The target was the lasso peptide biosynthesis PqqD family chaperone from Oscillatoriales.

Target sequence: MITQQSVVTIAPDRLASELEGEMVVLDLKSGAYYGLNEVGTDIWKAIEEPKSVSEVIEIVVTKYDVEKEQCKQDTIALLQELEATGLIEVKDAAMA

Starting antibody Fv, with each chain numbered sequentially: VH: EVKLEESGGGLVQPGGSLKLSCAASGFSVGLYSMSWVRQTPDKRLELVAATFYGGSKTYYPDSVKGRFTISRDRAKNTLYLQMSSLKSEDTAMYYCTRESVIGILPFAYWGQGTLVTVSA VL: DIVMTQSQKFMSTSVGDRVTVTCKASQNVGNKLAWYQQKPGQSPKGLIYSASTRASGVPDRFIGSGSGTDFTLTISNVQSGDLAEYFCQQSSSLPWTFGAGTKLELK

Computed backbone of the complex, before any changes:
């Protein structure tokens, strides 16, 4: 249900810090720690302010010099993984 | 679901060449660090090539540097290992691997492997 | 290269026991330590990352601990399905290296 018009934000009660080039996220409610890979870290930093999925895709495309259509699919899949883990929230623009 | 399927292994003479393939599904090879890890007959595991996401960086240990090349074909969603100047000590099961996004596990997903035997 | 040493090649156990697999790094690797399980005829499977964090779907009876150079994997209440080879692996510096493995066998 993630579309390019959806808006992504960091889930509430998450605390992040960068340690030796890797982002580590603490879920304050569960006490769970999560490490993010380099792309996940860049997305996390980008959505410190809420952003549309299309804005996130643009950031990834620009930084990683990847093919545009493939990058859209990959970014959506990465965001779905982050949402499923509970690290981000997604608001579907179509559901006003 | 993430799947990795290796192919291209076989019997080859010393000095020979092989190209291994790893067909990926459930993700794009372009956005994840991926590696080839081999397991020798004595069961020891060894990283033999890594490519980091975006494709700009690669790593090879000294044992294979200059002989092995890792590459991706984003259109076919496939990772490759080009092996040349093969030696008997390169005999192993070769696994294609992908990192996790979450959990910082560099070898989170593994294929079933493809066997390379280097023998006269 | 960082050498990962698993001093026990084989360990015998019984169902319901507690076993501890050890791993020593030749240099400080902080918490950049993973454990993998490999059952006969299968590919390795990640169990523990960051020294002590269980991968998704891994039972609570698998407990990783340690930091720096000395690490352990403890398996409490051993099940028959835990009979496998266990490898430690450091990701502190390239090349990422593995221990030689510890094979857990049922008595």
């Amino acid at each position: 249900m993630i579309t390019q018009q959806s808006v992504v934000t960091i889930a509430p009660d998450r605390l992040a810090s960068e340690l030796e080039g890797e982002m580590v996220v603490l879920d304050l409610k569960s006490g769970a720690y999560y490490g993010l890979n380099e792309v996940g870290t860049d997305i996390w930093k980008a959505i410190e302010e809420p952003k549309s999925v299309s804005e996130v895709i643009e950031i990834v495309v620009t930084k990683y010099d990847v093919e545009k259509e493939q990058c859209k699919q990959d970014t959506i899949a990465l965001l779905q993984e982050l949402e499923a883990t509970g690290l981000i929230e997604v608001k579907d623009a179509a559901m006003a | 679901e993430v799947k990795l399927e290796e192919s291209g292994g076989g019997l080859v003479q010393p000095g020979g060449s092989l190209k291994l393939s790893c067909a990926a599904s459930g993700f794009s090879v372009g956005l994840y660090s991926m590696s080839w890890v081999r397991q020798t007959p004595d069961k020891r595991l060894e990283l033999v090539a890594a490519t980091f996401y975006g494709g700009s960086k690669t790593y090879y240990p000294d044992s294979v540097k200059g002989r092995f090349t890792i590459s991706r074909d984003r259109a076919k969603n496939t990772l490759y290992l080009q092996m040349s100047s093969l030696k008997s000590e390169d005999t192993a099961m070769y696994y294609c691997t992908r990192e996790s996004v979450i959990g910082i596990l560099p070898f989170a997903y593994w294929g079933q492997g493809t066997l390379v035997t280097v023998s006269a | 290269d960082i050498v990962m040493t698993q001093s026990q090649k084989f360990m015998s156990t019984s169902v319901g026991d507690r076993v501890t697999v050890t791993c020593k790094a030749s240099q400080n690797v902080g918490n950049k330590l993973a454990w993998y399980q490999q059952k006969p005829g299968q590919s390795p499977k990640g169990l523990i990352y960051s020294a002590s964090t269980r991968a998704s779907g891994v039972p609570d009876r698998f407990i990783g601990s340690g930091s720096g150079t000395d690490f352990t994997l403890t398996i409490s209440n051993v099940q028959s399905g835990d009979l496998a080879e266990y490898f430690c692996q450091q990701s502190s510096s390239l090349p990422w290296t593995f221990g030689a493995g510890t094979k857990l066998e049922l008595k």

Nothing was measured at the bench; all structures and effects on binding were a model's predictions.

## Mutant 1: light position 53

The mutation was T to N at light position 53, in CDR-L2. The starting design had no reliable placement on the target, so the threonine had no assignable partners. The predicted result was no real change, and the starting design remained the running best. The asparagine only grazed target Y33, probably too little to anchor the antibody.

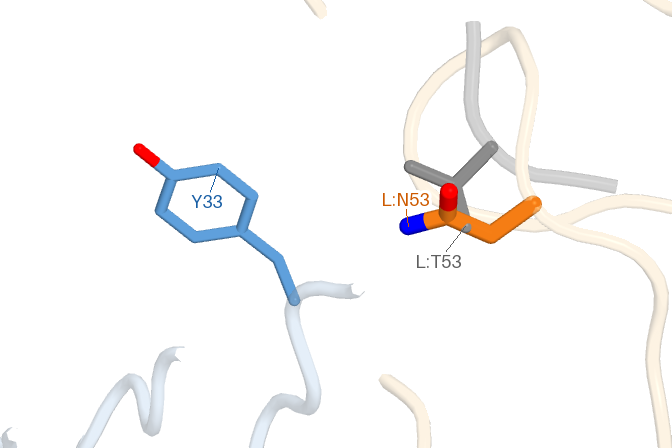
T to N at light position 53 near target Y33, with the old side chain gray, the new one orange and the target blue. In every panel, a dashed line is a polar contact in that particular model; some don't hold up in repeat predictions, and the text doesn't count them.

## Mutant 2: heavy positions 101 and 102

In CDR-H3, V to L at heavy position 101 came with I to L at heavy position 102. Neither old residue had dependable contacts. Grafting the pair onto the running best left its modelled grip about the same, and both were dropped. Heavy L101 made a backbone-to-backbone hydrogen bond with target N37 and lay against target L78 and E81, while heavy L102 met target T85. Exchanging similar aliphatic groups presumably offered little new.

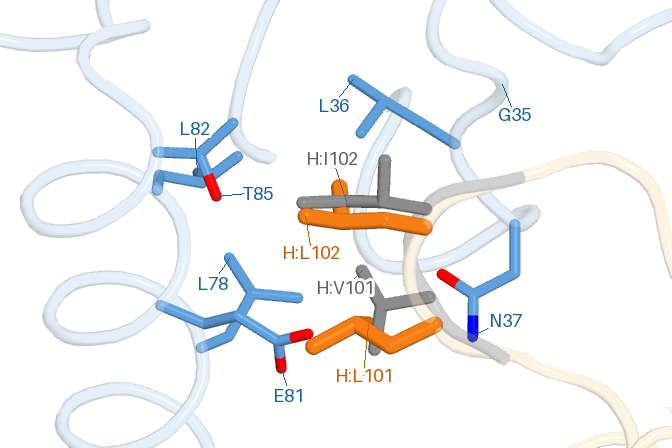
V to L at heavy position 101 and I to L at heavy position 102, with target N37, L78, E81 and T85.

## Mutant 3: heavy position 28

S to L at heavy position 28 replaced a CDR-H1 serine whose partners were uncertain. The variant seemed, in prediction, to bind about as strongly as the running best and was not kept. It too lacked a settled pose, leaving no contacts to interpret.

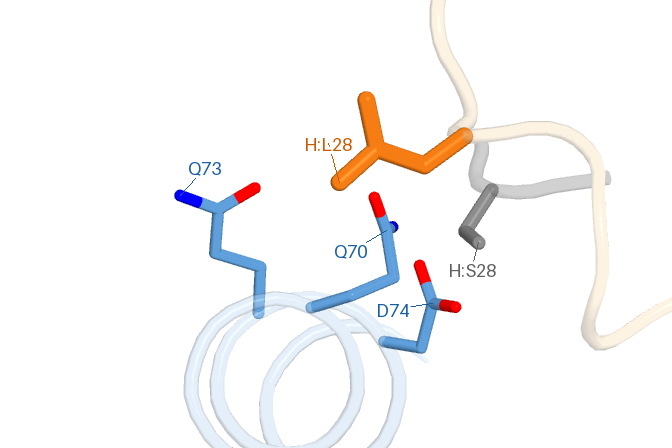
S to L at heavy position 28, with target Q70, Q73 and D74.

## Mutant 4: light position 31

N to W at light position 31 replaced a CDR-L1 asparagine that also had no defined partners. Predicted binding improved, and this became the running best. The tryptophan rested on target V24. Its broad ring could bury nonpolar surface beyond an asparagine's reach, which likely gave the antibody a foothold.

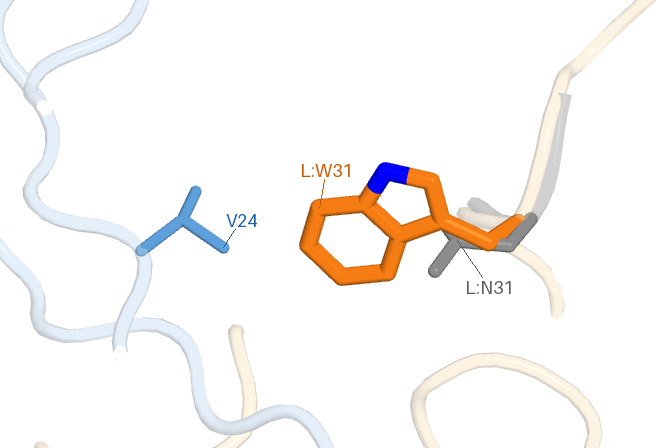
N to W at light position 31 beside target V24, with the old binder overlaid on the new pose.

## Mutant 5: heavy position 104

I to P at heavy position 104 removed a CDR-H3 side chain that sat against target G35. Grafting it onto the running best improved the modelled grip, and it was carried forward. The proline only brushed G35, and heavy Y32 lost its packing with target L78, so the contacts did not explain the gain. Proline restricts the backbone and may have steadied the loop in a useful shape.

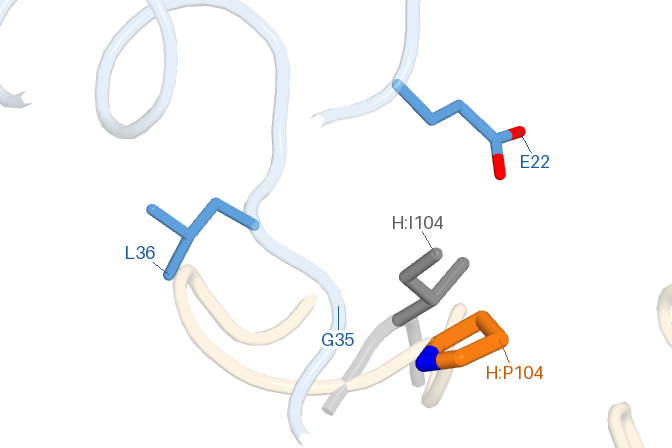
I to P at heavy position 104, with target E22, G35 and L36.

## Mutant 6: heavy position 52

F to Y at heavy position 52 added a hydroxyl to a CDR-H2 ring with no persistent target contact. In the model, the variant seemed to bind more strongly than the running best, and it took over that role. The tyrosine found no lasting partner either, so any benefit was presumably indirect.

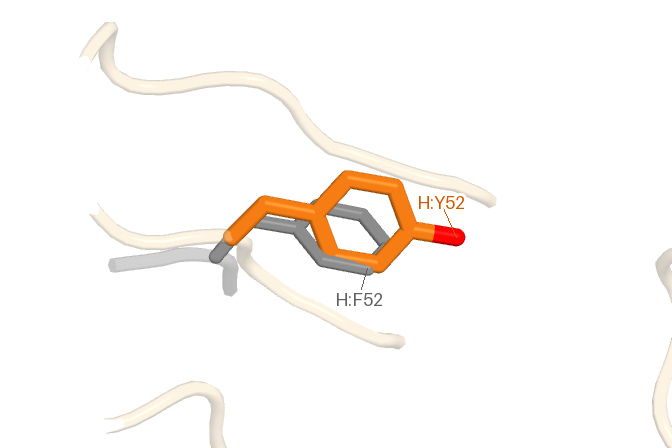
F to Y at heavy position 52, with no target residue near enough to draw.

## Mutant 7: heavy position 30

G to R at heavy position 30 replaced a CDR-H1 glycine that skimmed target Y64. The computed result was essentially no change, and the running best stood. The arginine leaned on target V66, a contact perhaps offset by the cost of ordering a long, flexible side chain.

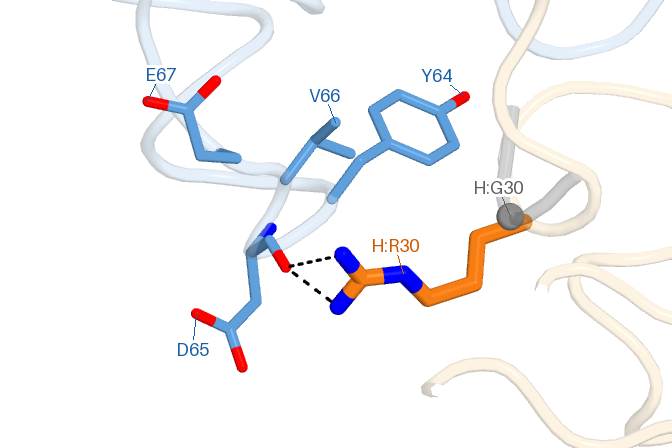
G to R at heavy position 30, with target Y64, D65, V66 and E67.

## Mutant 8: heavy position 32 and light position 50

Y to I at heavy position 32, in CDR-H1, accompanied S to T at light position 50, in CDR-L2. The tyrosine had lightly touched target N37, D74 and L78, and the serine had hydrogen-bonded to the backbone of target Y33. Grafting both onto the running best loosened its predicted grip, and neither was kept.

Heavy I32 grazed target N37 and L78, while light T50 held no steady contact. The pose shifted: heavy P104 settled against target G35, L36 and N37, but light W31 left target Y33 and Y34, and light Y49 also left Y34. Losing this aromatic packing probably mattered, though neither mutation could be blamed alone.

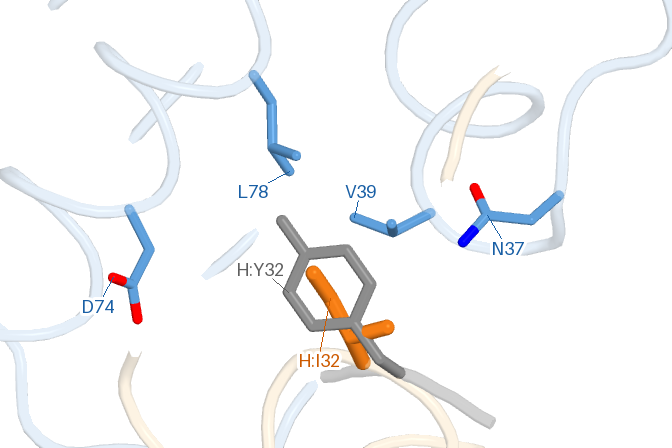
Y to I at heavy position 32, with target N37, V39, D74 and L78.

## Mutant 9: light position 32

K to Q at light position 32 replaced a CDR-L1 lysine that formed a salt bridge with target E22. The variant seemed, by prediction, to bind less strongly than the running best and was set aside. The neutral glutamine found no stable partner. Heavy P104 gained packing, but light W31 parted from target Y33 and Y34, and heavy V101 from target E81. The charge pair had likely helped align the wider interface.

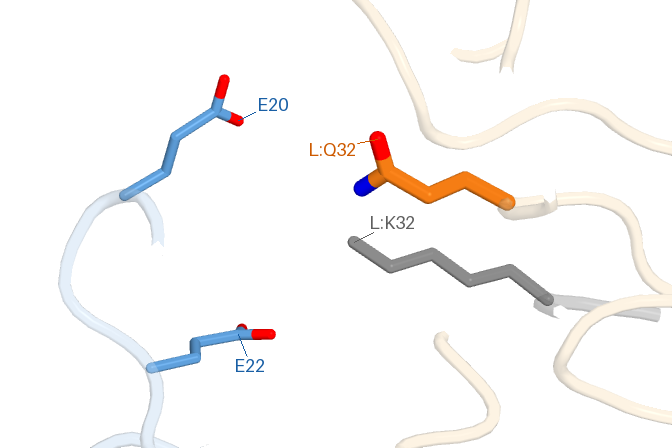
K to Q at light position 32, with target E20 and E22.

## Mutant 10: heavy position 103 and light position 31

G to A at heavy position 103 was combined with W back to N at light position 31. The CDR-H3 glycine had shared a backbone hydrogen bond with target G35, and the tryptophan by now covered target V24, Y33 and Y34. The prediction was a large regression from the running best, and the pair was discarded.

Heavy A103 kept the backbone bond, but light N31 had no steady partner. Light Y49 lost target Y34 and light S50 lost its bond to target Y33. New packing by heavy Y32 and P104 apparently could not compensate, although this mutant alone could not apportion the damage between its mutations.

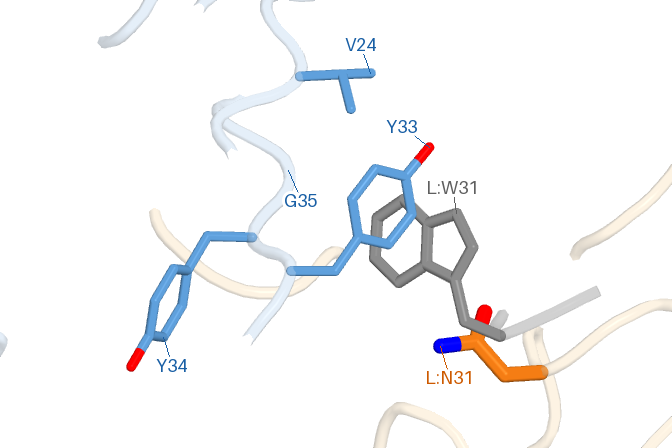
W to N at light position 31, with target V24, Y33, Y34 and G35.

## Mutant 11: heavy position 30

G to S at heavy position 30 changed the glycine that faintly contacted target Y64. Grafting it onto the running best loosened the computed grip, so glycine stayed. The serine brushed target D65 and V66, and heavy Y32 gained target L78, but heavy S28 lost a hydrogen bond to target D74 and light Y49 lost target Y34. Since arginine had been tolerated here, these indirect losses were a likelier cause than simple crowding.

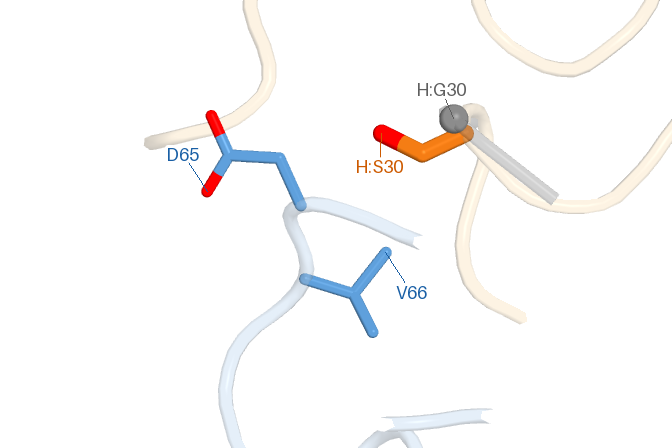
G to S at heavy position 30, with target D65 and V66.

## Mutant 12: heavy positions 28 and 54

S to Q at heavy position 28 came with G to A at heavy position 54. The serine had hydrogen-bonded to target D74 through both backbone and side chain, while the CDR-H2 glycine had no regular partner. The variant seemed, as modelled, to bind about as strongly as the running best, which was retained.

Heavy Q28 packed against target V66, Q70 and D74, bonding to D74 and the backbone of target E67. Heavy A54 met target Y64, and its backbone bonded to target E38. A richer set of contacts thus brought no clear predicted benefit.

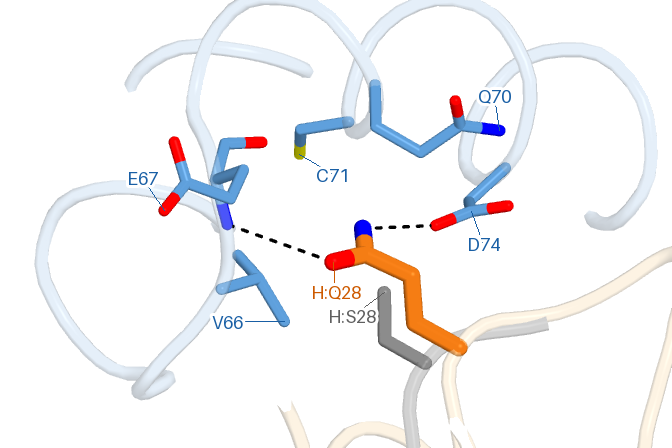
S to Q at heavy position 28, with target V66, E67, Q70 and D74.

## Mutant 13: light position 31

W to N at light position 31, now alone, removed the ring lying across target V24, Y33 and Y34. Predicted binding regressed from the running best, and tryptophan stayed. The asparagine made no lasting contact, and light Y49 and S50 again lost their holds on target Y34 and Y33. The drop was smaller than in mutant 10, suggesting that alanine at heavy position 103 had added a cost there.

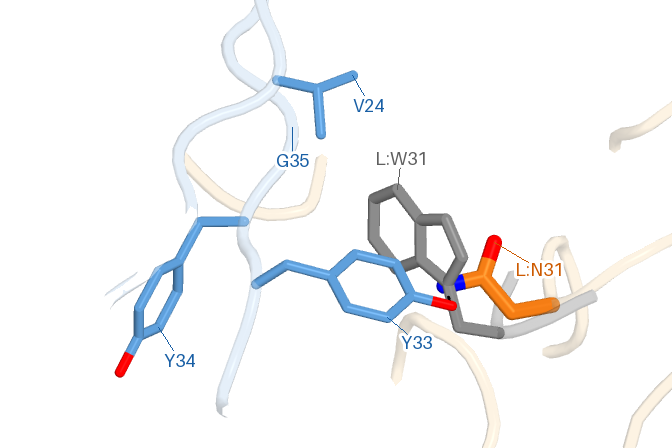
W to N at light position 31 on its own, with target V24, Y33, Y34 and G35.

## Mutant 14: light position 31

W to S at light position 31 replaced the same ring over target V24, Y33 and Y34. Grafting it onto the running best loosened the expected grip, and it was rejected. Serine had no steady partner, and the same light Y49 and S50 contacts vanished. Both small polar replacements therefore suggested that the tryptophan covered this strand surface and also kept its neighbours in reach.

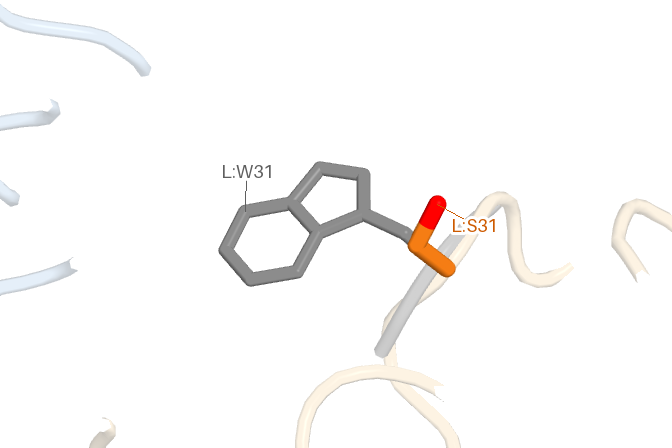
W to S at light position 31, with the old binder overlaid on the new pose and no target residue near enough to draw.

## Mutant 15: heavy position 53 and light position 53

Y to H at heavy position 53, in CDR-H2, was paired with T to N at light position 53. The tyrosine had rested against target Y64, and the threonine had just reached target A32 and Y34. The variant seemed, in prediction, to bind more strongly than the running best, and both mutations were carried forward.

Heavy H53 hydrogen-bonded to target E38, and light N53 to the backbone of target Y33. Either polar pairing could have helped. The light mutation had been neutral in mutant 1, but that design lacked a settled starting pose, so the credit here remained undivided.

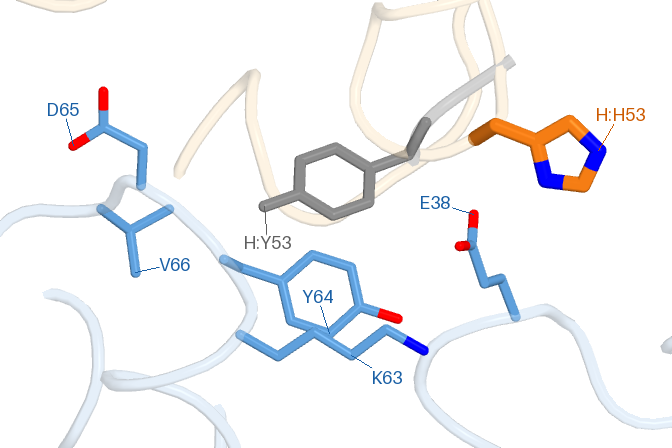
Y to H at heavy position 53, with target E38, K63, Y64, D65 and V66.

## Mutant 16: heavy position 99

E to S at heavy position 99 shortened a CDR-H3 glutamate that lay against target N37 and hydrogen-bonded to it. The computed result was a steep regression from the running best, so glutamate remained. Serine scarcely reached N37. Heavy S100 gained a backbone bond to that residue and heavy P104 moved against it, but these apparently could not replace a carboxylate long enough to engage the asparagine.

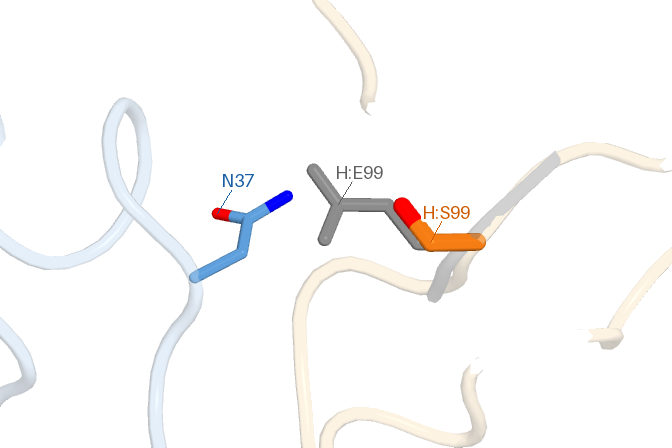
E to S at heavy position 99, with target N37.

## Mutant 17: heavy position 103 and light position 50

G to N at heavy position 103 came with S to T at light position 50. The glycine had bonded backbone to backbone with target G35, while the serine now only grazed target Y33. Grafting both onto the running best loosened its modelled grip, and they were dropped.

Heavy N103 kept that bond, added another to the G35 backbone and pressed on target Y34, while light T50 had no stable contact. Heavy Y32, R74 and P104 gained packing, but heavy V101 lost target E81, light W31 lost target V24 and light Y49 lost target Y34. Extra bulk at either site may have displaced more useful contacts.

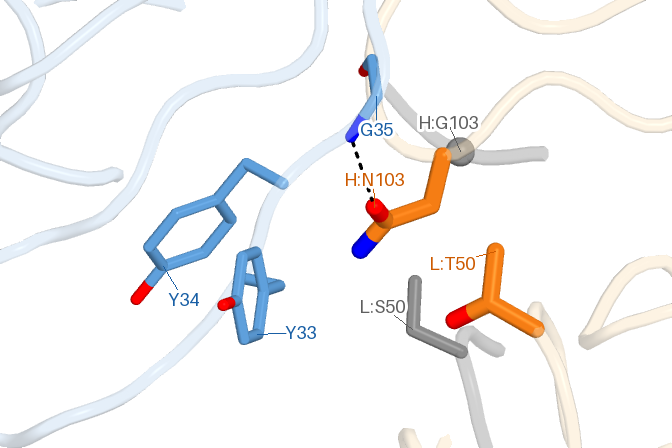
G to N at heavy position 103 and S to T at light position 50, with target Y33, Y34 and G35.

## Mutant 18: heavy position 31

L to D at heavy position 31 replaced a CDR-H1 leucine nestled against target V39, Y64 and D74. In the model, the variant seemed to bind far less strongly than the running best, and it was discarded. The aspartate touched target V66 but sat near the negative charge of target D74, to which heavy S28 lost a hydrogen bond. Repulsion and lost hydrophobic burial probably outweighed new packing by heavy H53 and P104.

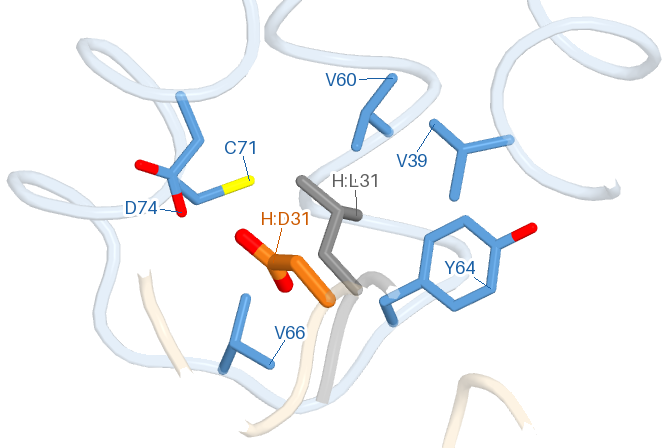
L to D at heavy position 31, with target V39, Y64, V66 and D74.

## The final design and what the target favored

The best design overall was mutant 15, with a confidently modelled interface and far better predicted binding than the start. Its heavy chain carried F to Y at position 52, Y to H at position 53 and I to P at position 104. Its light chain carried N to W at position 31 and T to N at position 53.

Final sequence: VH: EVKLEESGGGLVQPGGSLKLSCAASGFSVGLYSMSWVRQTPDKRLELVAATYHGGSKTYYPDSVKGRFTISRDRAKNTLYLQMSSLKSEDTAMYYCTRESVIGPLPFAYWGQGTLVTVSA VL: DIVMTQSQKFMSTSVGDRVTVTCKASQNVGWKLAWYQQKPGQSPKGLIYSASNRASGVPDRFIGSGSGTDFTLTISNVQSGDLAEYFCQQSSSLPWTFGAGTKLELK

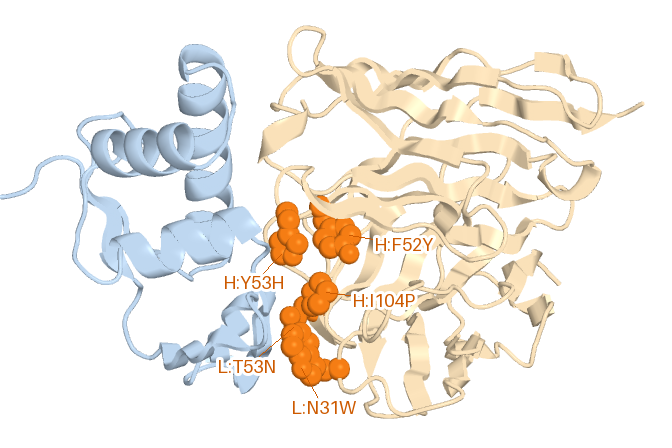
The final complex, with the target pale blue, the binder pale orange and side chains that differ from the start as orange spheres.

Along the target's strands, the predictions favored a large aromatic at light position 31, over target V24 and Y34, and a positive charge at light position 32, opposite target E22. Light Y49 added packing against target Y34, and light N53 bonded to the backbone of target Y33.

In CDR-H3, they favored glutamate at heavy position 99 for target N37, glycine at 103 and proline at 104. Aliphatic residues at heavy positions 101 and 102 met the target helix from L78 to T85, with leucines tolerated in the starting design, while the loop's backbone paired with target G35 and N37.

Elsewhere, they favored a hydrophobic residue at heavy position 31 against target V39 and Y64, and tyrosine at heavy position 52 despite its lack of steady contact. Heavy S28 and H53 supplied hydrogen bonds to the acidic target residues D74 and E38.

The predictions argued against small polar residues at light position 31, loss of the charge at light position 32, serine at heavy positions 30 or 99, and an acid at heavy position 31 beside target D74. Threonine at light position 50 and larger residues at heavy position 103 also looked unfavorable, though they appeared only in double mutants.